# Nanobody mutations at the interface with a Brevibacillus cupin

The target was a cupin type-2 domain-containing protein from Brevibacillus.

Target sequence: MEKVNVAQHLSRLQDSWSSLVVGEMNDTSIKLEKLQGEYPWQQNEQKDELLFVVKGRLLLMYHERNIWVEAGEFIVVPKGVSYKLFIPNGDCHLLAIEPKKFAALKRCS

Starting nanobody (VHH), numbered sequentially along the chain: QLQLVESGGGLVQAGGSMRLSCAASRNIENYVLGWHRQAPGKQRELVAKIVVTSTEYADSVKGRFTISRDNTKNTVYLQMNSLKVEDTAVYYCAAKVVLSTDYYWGQGTQVTVSS

All structures and binding changes described here were predicted computationally, and none was observed in an experiment.

## V32I

Binder V32, in CDR1, rested against target W17 and Y39. Following V32I, predicted affinity was maintained, so the starting design remained the template. Isoleucine touched the same two rings, and its extra carbon apparently added little. Elsewhere, binder L99 reached target L51, while CDR2 lost some hydrogen bonds.

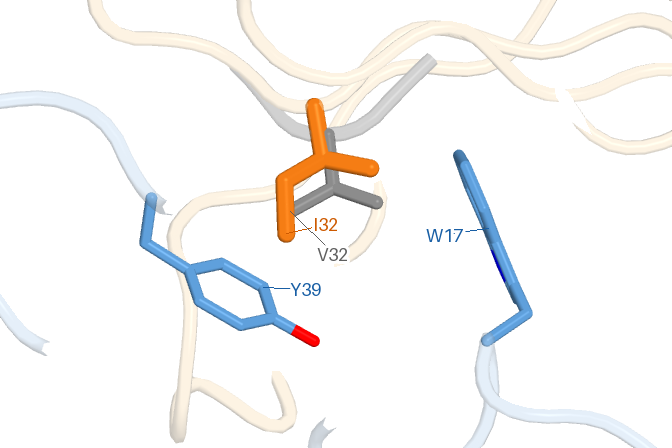
V32I beside target W17 and Y39, with the old side chain in gray, the new one in orange and target residues in blue. Only one of the repeated predictions is pictured each time, with dashes for its possible hydrogen bonds; the discussion ignores those that don't recur across predictions.

## V32F+A94V

This candidate enlarged binder V32, next to target W17 and Y39, and CDR3 residue A94, also against that tryptophan. Under the pair, predicted binding was worse, and both mutations were dropped. No reliable bound structure emerged. Crowding around the tryptophan was plausible, but neither mutation could be blamed individually.

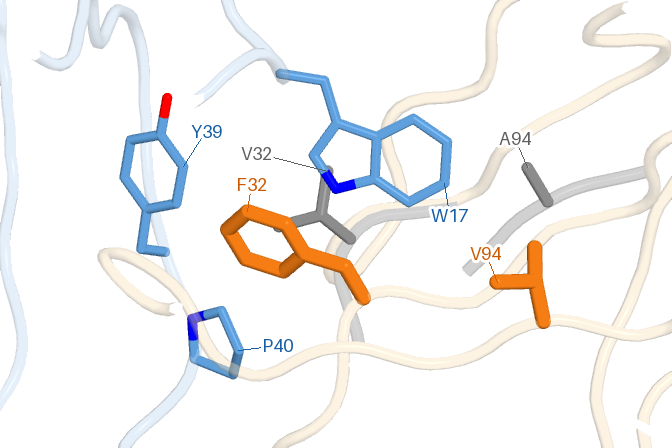
V32F+A94V with target W17, Y39 and P40.

## A94Y

Binder A94, whose methyl group met target W17, became tyrosine. The predicted effect on affinity was detrimental, so alanine stayed. Again the binder could not be placed with confidence. Both candidates with a larger residue 94 had fared worse, suggesting limited room there.

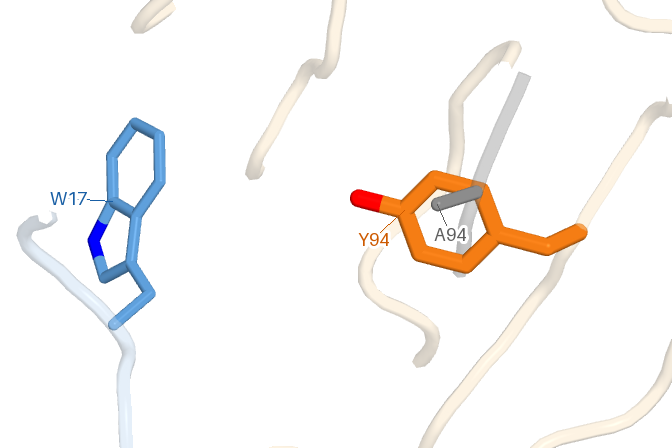
A94Y beside target W17.

## S54R

In CDR2, binder S54 hydrogen-bonded to the backbone of target E38. With S54R, modelled target engagement improved, and this candidate became the template. Arginine lay along target Q36 and bonded to its backbone instead. Its reach probably helped, as perhaps did a positive charge near acidic target E38, although some hydrogen bonds elsewhere disappeared.

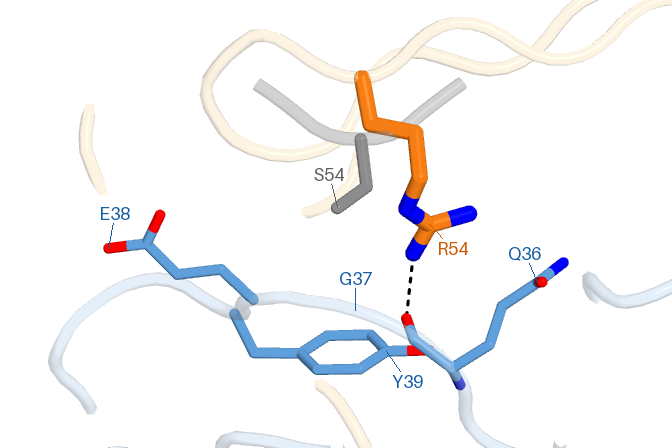
S54R with target Q36, G37, E38 and Y39.

## N30K

Binder N30, in CDR1, only grazed target P40 and W41 in this template. N30K strengthened the predicted association and was carried forward. Lysine made the same marginal contacts, so they did not explain the gain.

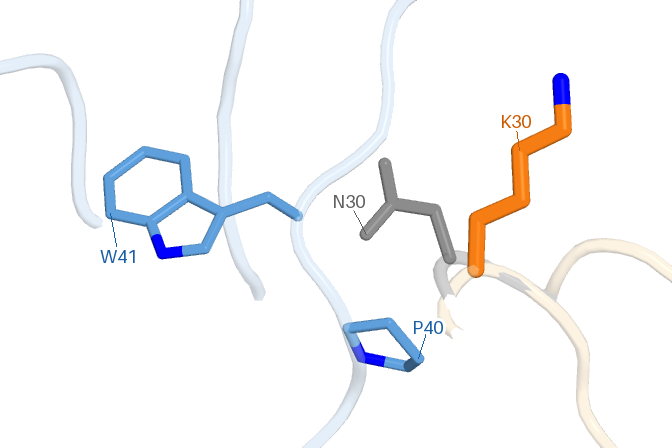
N30K near target P40 and W41.

## L33D

Binder L33, also in CDR1, had only faint contact with target W17. Predicted affinity after L33D stood below that of the template, and leucine was retained. Aspartate was equally peripheral, while binder L99 lost contact with target L35. A charge replacing a hydrophobic side chain may have disturbed the nanobody's own packing.

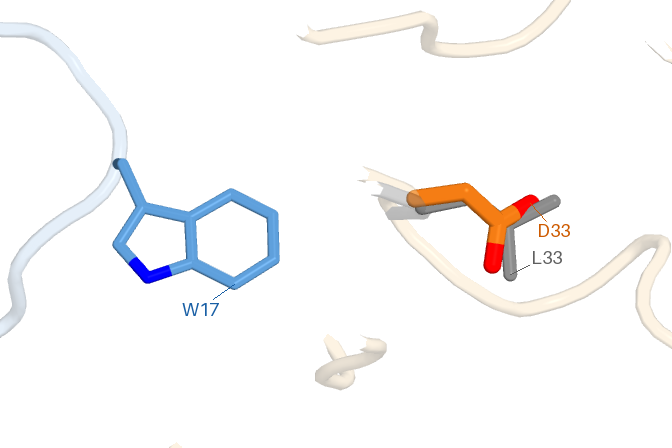
L33D near target W17.

## V32I+Y103A

Binder V32 contacted target W17 and Y39, while Y103 in CDR3 hydrogen-bonded to the backbone of target S19. Following V32I+Y103A, predicted affinity increased, and both mutations entered the template.

I32 kept its aromatic neighbours, whereas A103 gave up the hydrogen bond and merely brushed target W17. Binder V98 and T101 gained contacts with target Q42 and K31, respectively. Binder L46 left target D15, and the salt bridge from binder K96 to target E33 disappeared. Removing the tyrosine may have let CDR3 settle differently. V32I alone had been neutral on an earlier template, but Y103A was never tested alone, so the credit belonged to the pair.

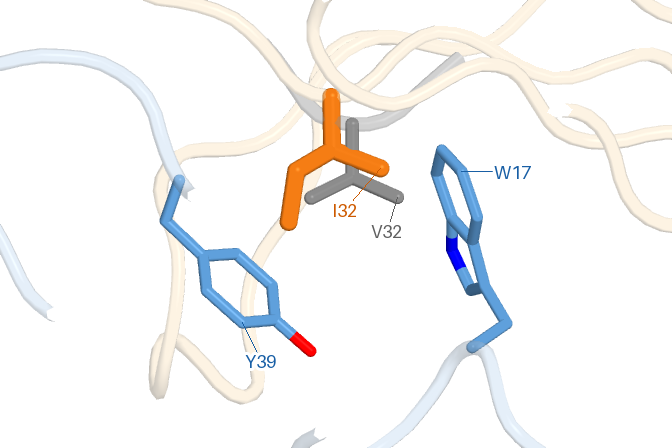
The V32I mutation of the pair, with target W17 and Y39.

## S100N

Binder S100, in CDR3, skimmed target S19 and K31. Under S100N, predicted binding was essentially unaffected, and the template kept serine. Asparagine also approached target K47 but formed no firm contact. Binder V98 and L99 lost contacts with target Q42 and L94, respectively, at no evident cost.

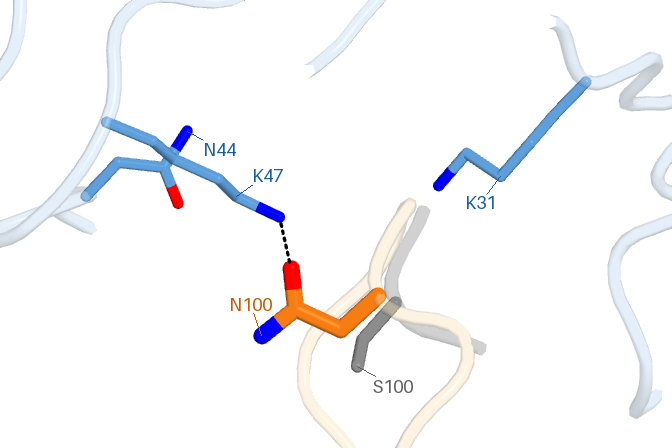
S100N with target K31, N44 and K47.

## Y104T

Binder Y104, at the end of CDR3, had no consistent contact with the target. No real effect on affinity was expected from Y104T, and it was not adopted. Threonine found no steady partner either, which probably explained the tolerance.

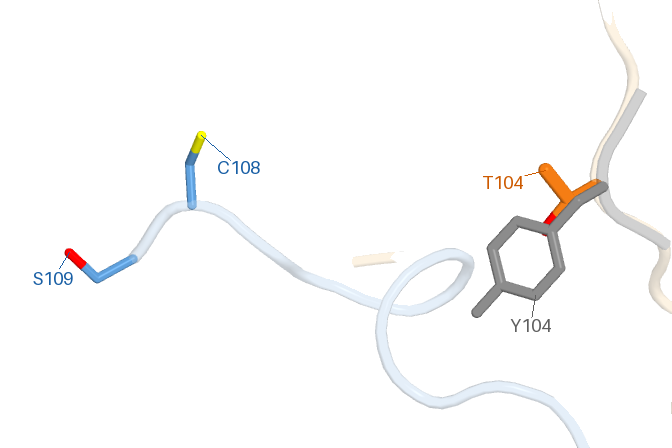
Y104T with target C108 and S109.

## V97L

Binder V97, in CDR3, just reached target Q42. With V97L, modelled engagement was comparable to the template's, so valine remained. Leucine sat more closely against the glutamine, but extra hydrocarbon against a polar residue apparently offered little.

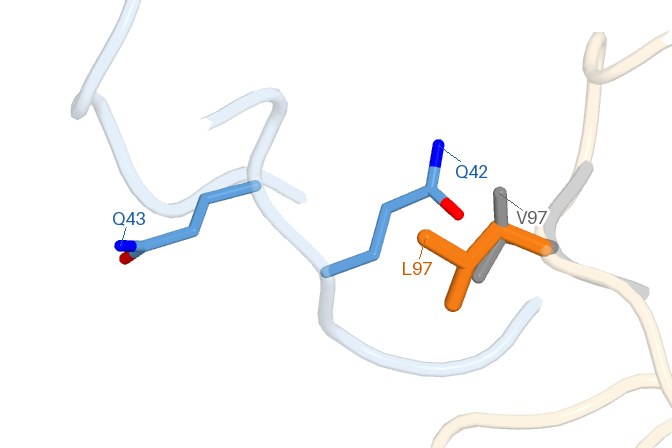
V97L beside target Q42 and Q43.

## K49L

Binder K49, in CDR2, hydrogen-bonded to the backbone of target S16 and leaned on target W17. Relative to the template, K49L strengthened the predicted association and was kept.

Leucine contacted both residues without the hydrogen bond, and binder E56 now bonded to that backbone. Binder L46 regained target D15 and binder V51 met target P40, although CDR3 lost contacts with target L94 and K31. Leucine likely covered the tryptophan without the cost of stripping water from a charged amine.

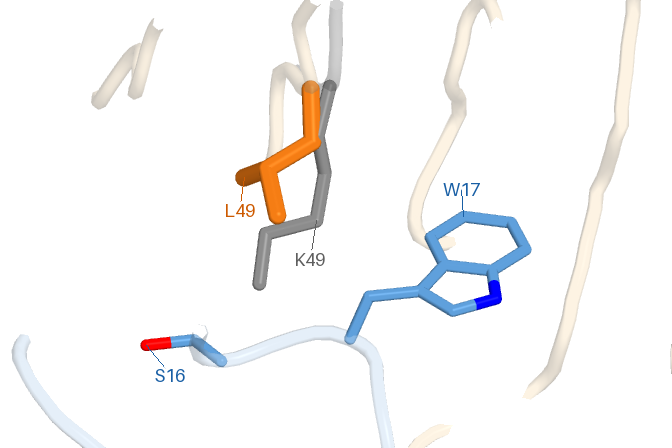
K49L beside target S16 and W17.

## K30R

Binder K30 still lay at the fringe of target P40 and W41. Predicted affinity after K30R stood level with the template's, and lysine stayed. Arginine added only a glancing contact with target Q43. The two residues' equivalence was consistent with positive charge mattering more than shape here.

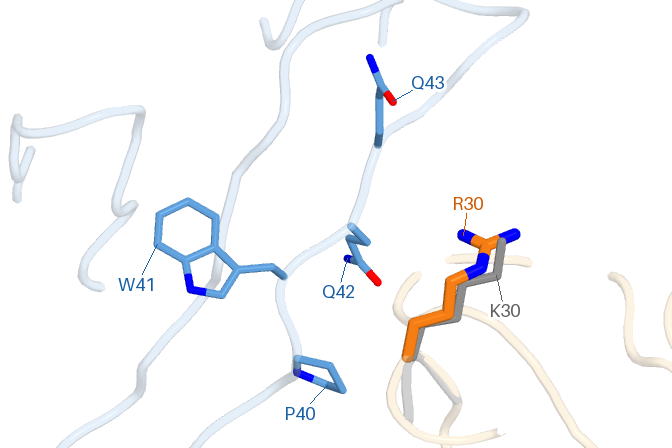
K30R with target P40, W41, Q42 and Q43.

## R54H

By now, binder R54 hydrogen-bonded to target Y39 as well as lying along target Q36 and bonding to its backbone. Following R54H, predicted affinity decreased, so arginine was retained. Histidine still touched the glutamine but made neither hydrogen bond, and binder V51 and L99 lost target P40 and L85, respectively. The shorter, mostly neutral side chain probably could not match arginine's reach or charge.

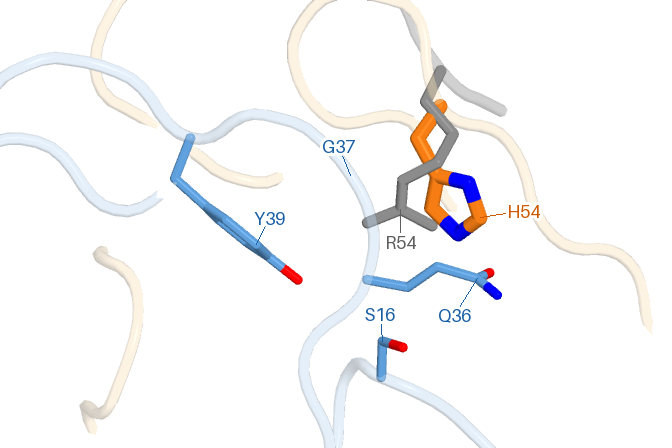
R54H with target S16, Q36, G37 and Y39.

## I32T

Binder I32 sat against target W17 and Y39. Under I32T, computed binding was about the same, and the template was unchanged. Threonine kept only the tryptophan contact, and CDR3 lost contacts with target Q42 and K101. Valine, isoleucine and threonine all branch at the beta carbon, so that compact shape may have been sufficient.

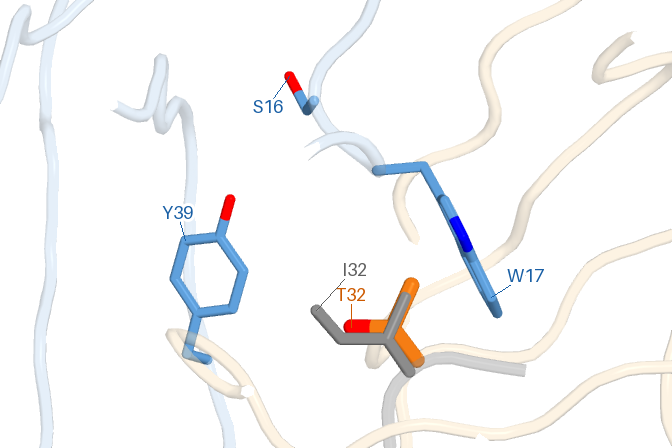
I32T with target S16, W17 and Y39.

## T101L+A103M

In CDR3, binder T101 lightly touched target S19, V21, K31 and K101, while binder A103 grazed target W17. The predicted effect of T101L+A103M was detrimental, and neither mutation was kept.

Leucine settled against target V21 and K31, methionine met target W17, and binder K96 gained a hydrogen bond to target S19. However, binder L49, V51 and V98 lost contacts with target S16, P40 and Q42, respectively. The added bulk may have improved local packing while displacing other parts of the interface, though the two mutations' contributions could not be separated.

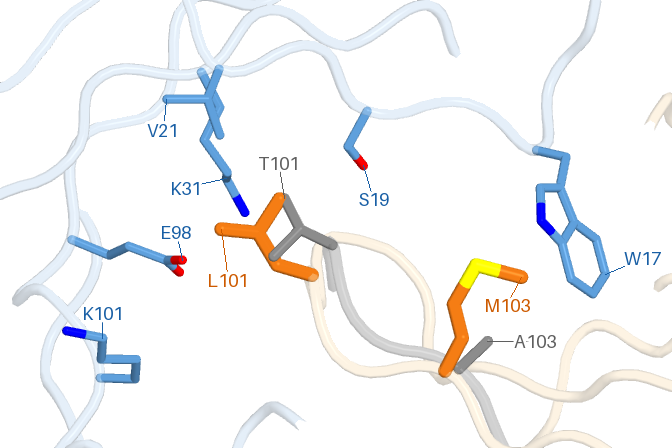
T101L+A103M with target W17, S19, V21, K31, E98 and K101.

## R54E

Binder R54, hydrogen-bonded to target Y39 and the target Q36 backbone, became glutamate. Modelled engagement fell far below the template's, and the mutation was rejected. Glutamate shifted onto target G37 and E38, bonding to the latter's backbone, and binder V51 lost target P40. Repulsion from nearby target E38 probably compounded the loss of arginine's bonds, which would explain a larger penalty than histidine's.

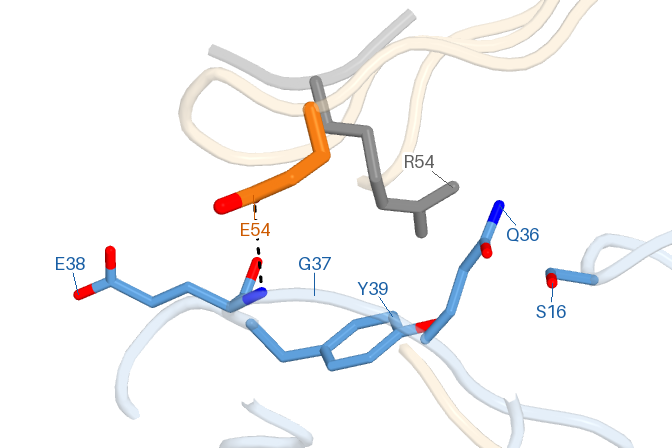
R54E with target S16, Q36, G37, E38 and Y39.

## T101D

Binder T101 had only loose contacts with target S19, V21, K31 and K101. Predicted affinity after T101D stood level with the template's, so threonine remained. Aspartate formed a salt bridge with target K31 and contacted target K101, but it also approached acidic target E98. Attraction and repulsion may have roughly cancelled.

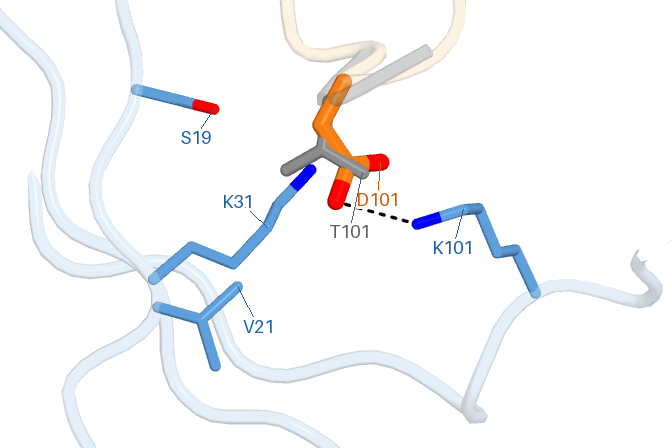
T101D with target S19, V21, K31 and K101.

## N30K+V32I+K49L+S54R+Y103A

The best design in the series carried these five mutations. It was predicted to bind far better than the starting nanobody, and its interface was modelled with confidence.

Final sequence: QLQLVESGGGLVQAGGSMRLSCAASRNIEKYILGWHRQAPGKQRELVALIVVTRTEYADSVKGRFTISRDNTKNTVYLQMNSLKVEDTAVYYCAAKVVLSTDAYWGQGTQVTVSS

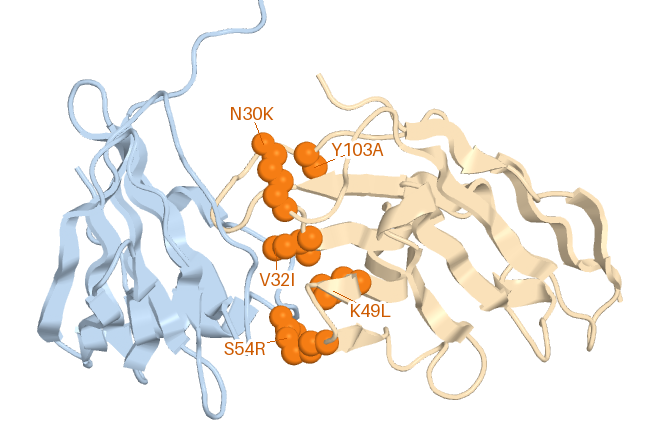
The whole final complex, with the target in pale blue, the binder in pale orange and side chains differing from the start as orange spheres.

## What the predictions favored

The predictions favored compact, largely nonpolar packing around target W17, which was surrounded by binder I32, H36, L46, L49, A94 and K96. Leucine suited binder position 49 better than lysine, position 32 accepted small branched residues, and alanine fared best at 94.

Along the target's Q36 to P40 loop, the preferred residue at binder position 54 was arginine, a long, positive hydrogen-bond donor. Binder V51 and V52 covered target Y39 and P40, and binder E56 bonded to target S16 and Q36. Binder V98 and L99 supplied hydrophobic contact with a patch including target L35, L51 and L85. These five supporting positions were never varied, so their preferences remained untested. At the rim, lysine or arginine was favored at binder position 30, as was alanine at 103 when paired with I32.

The predictions argued against histidine and especially glutamate at binder position 54, aspartate at 33, tyrosine at 94, and the paired enlargements V32F+A94V and T101L+A103M. Extra contact at binder positions 97, 100 or 101 was not by itself enough to improve predicted binding.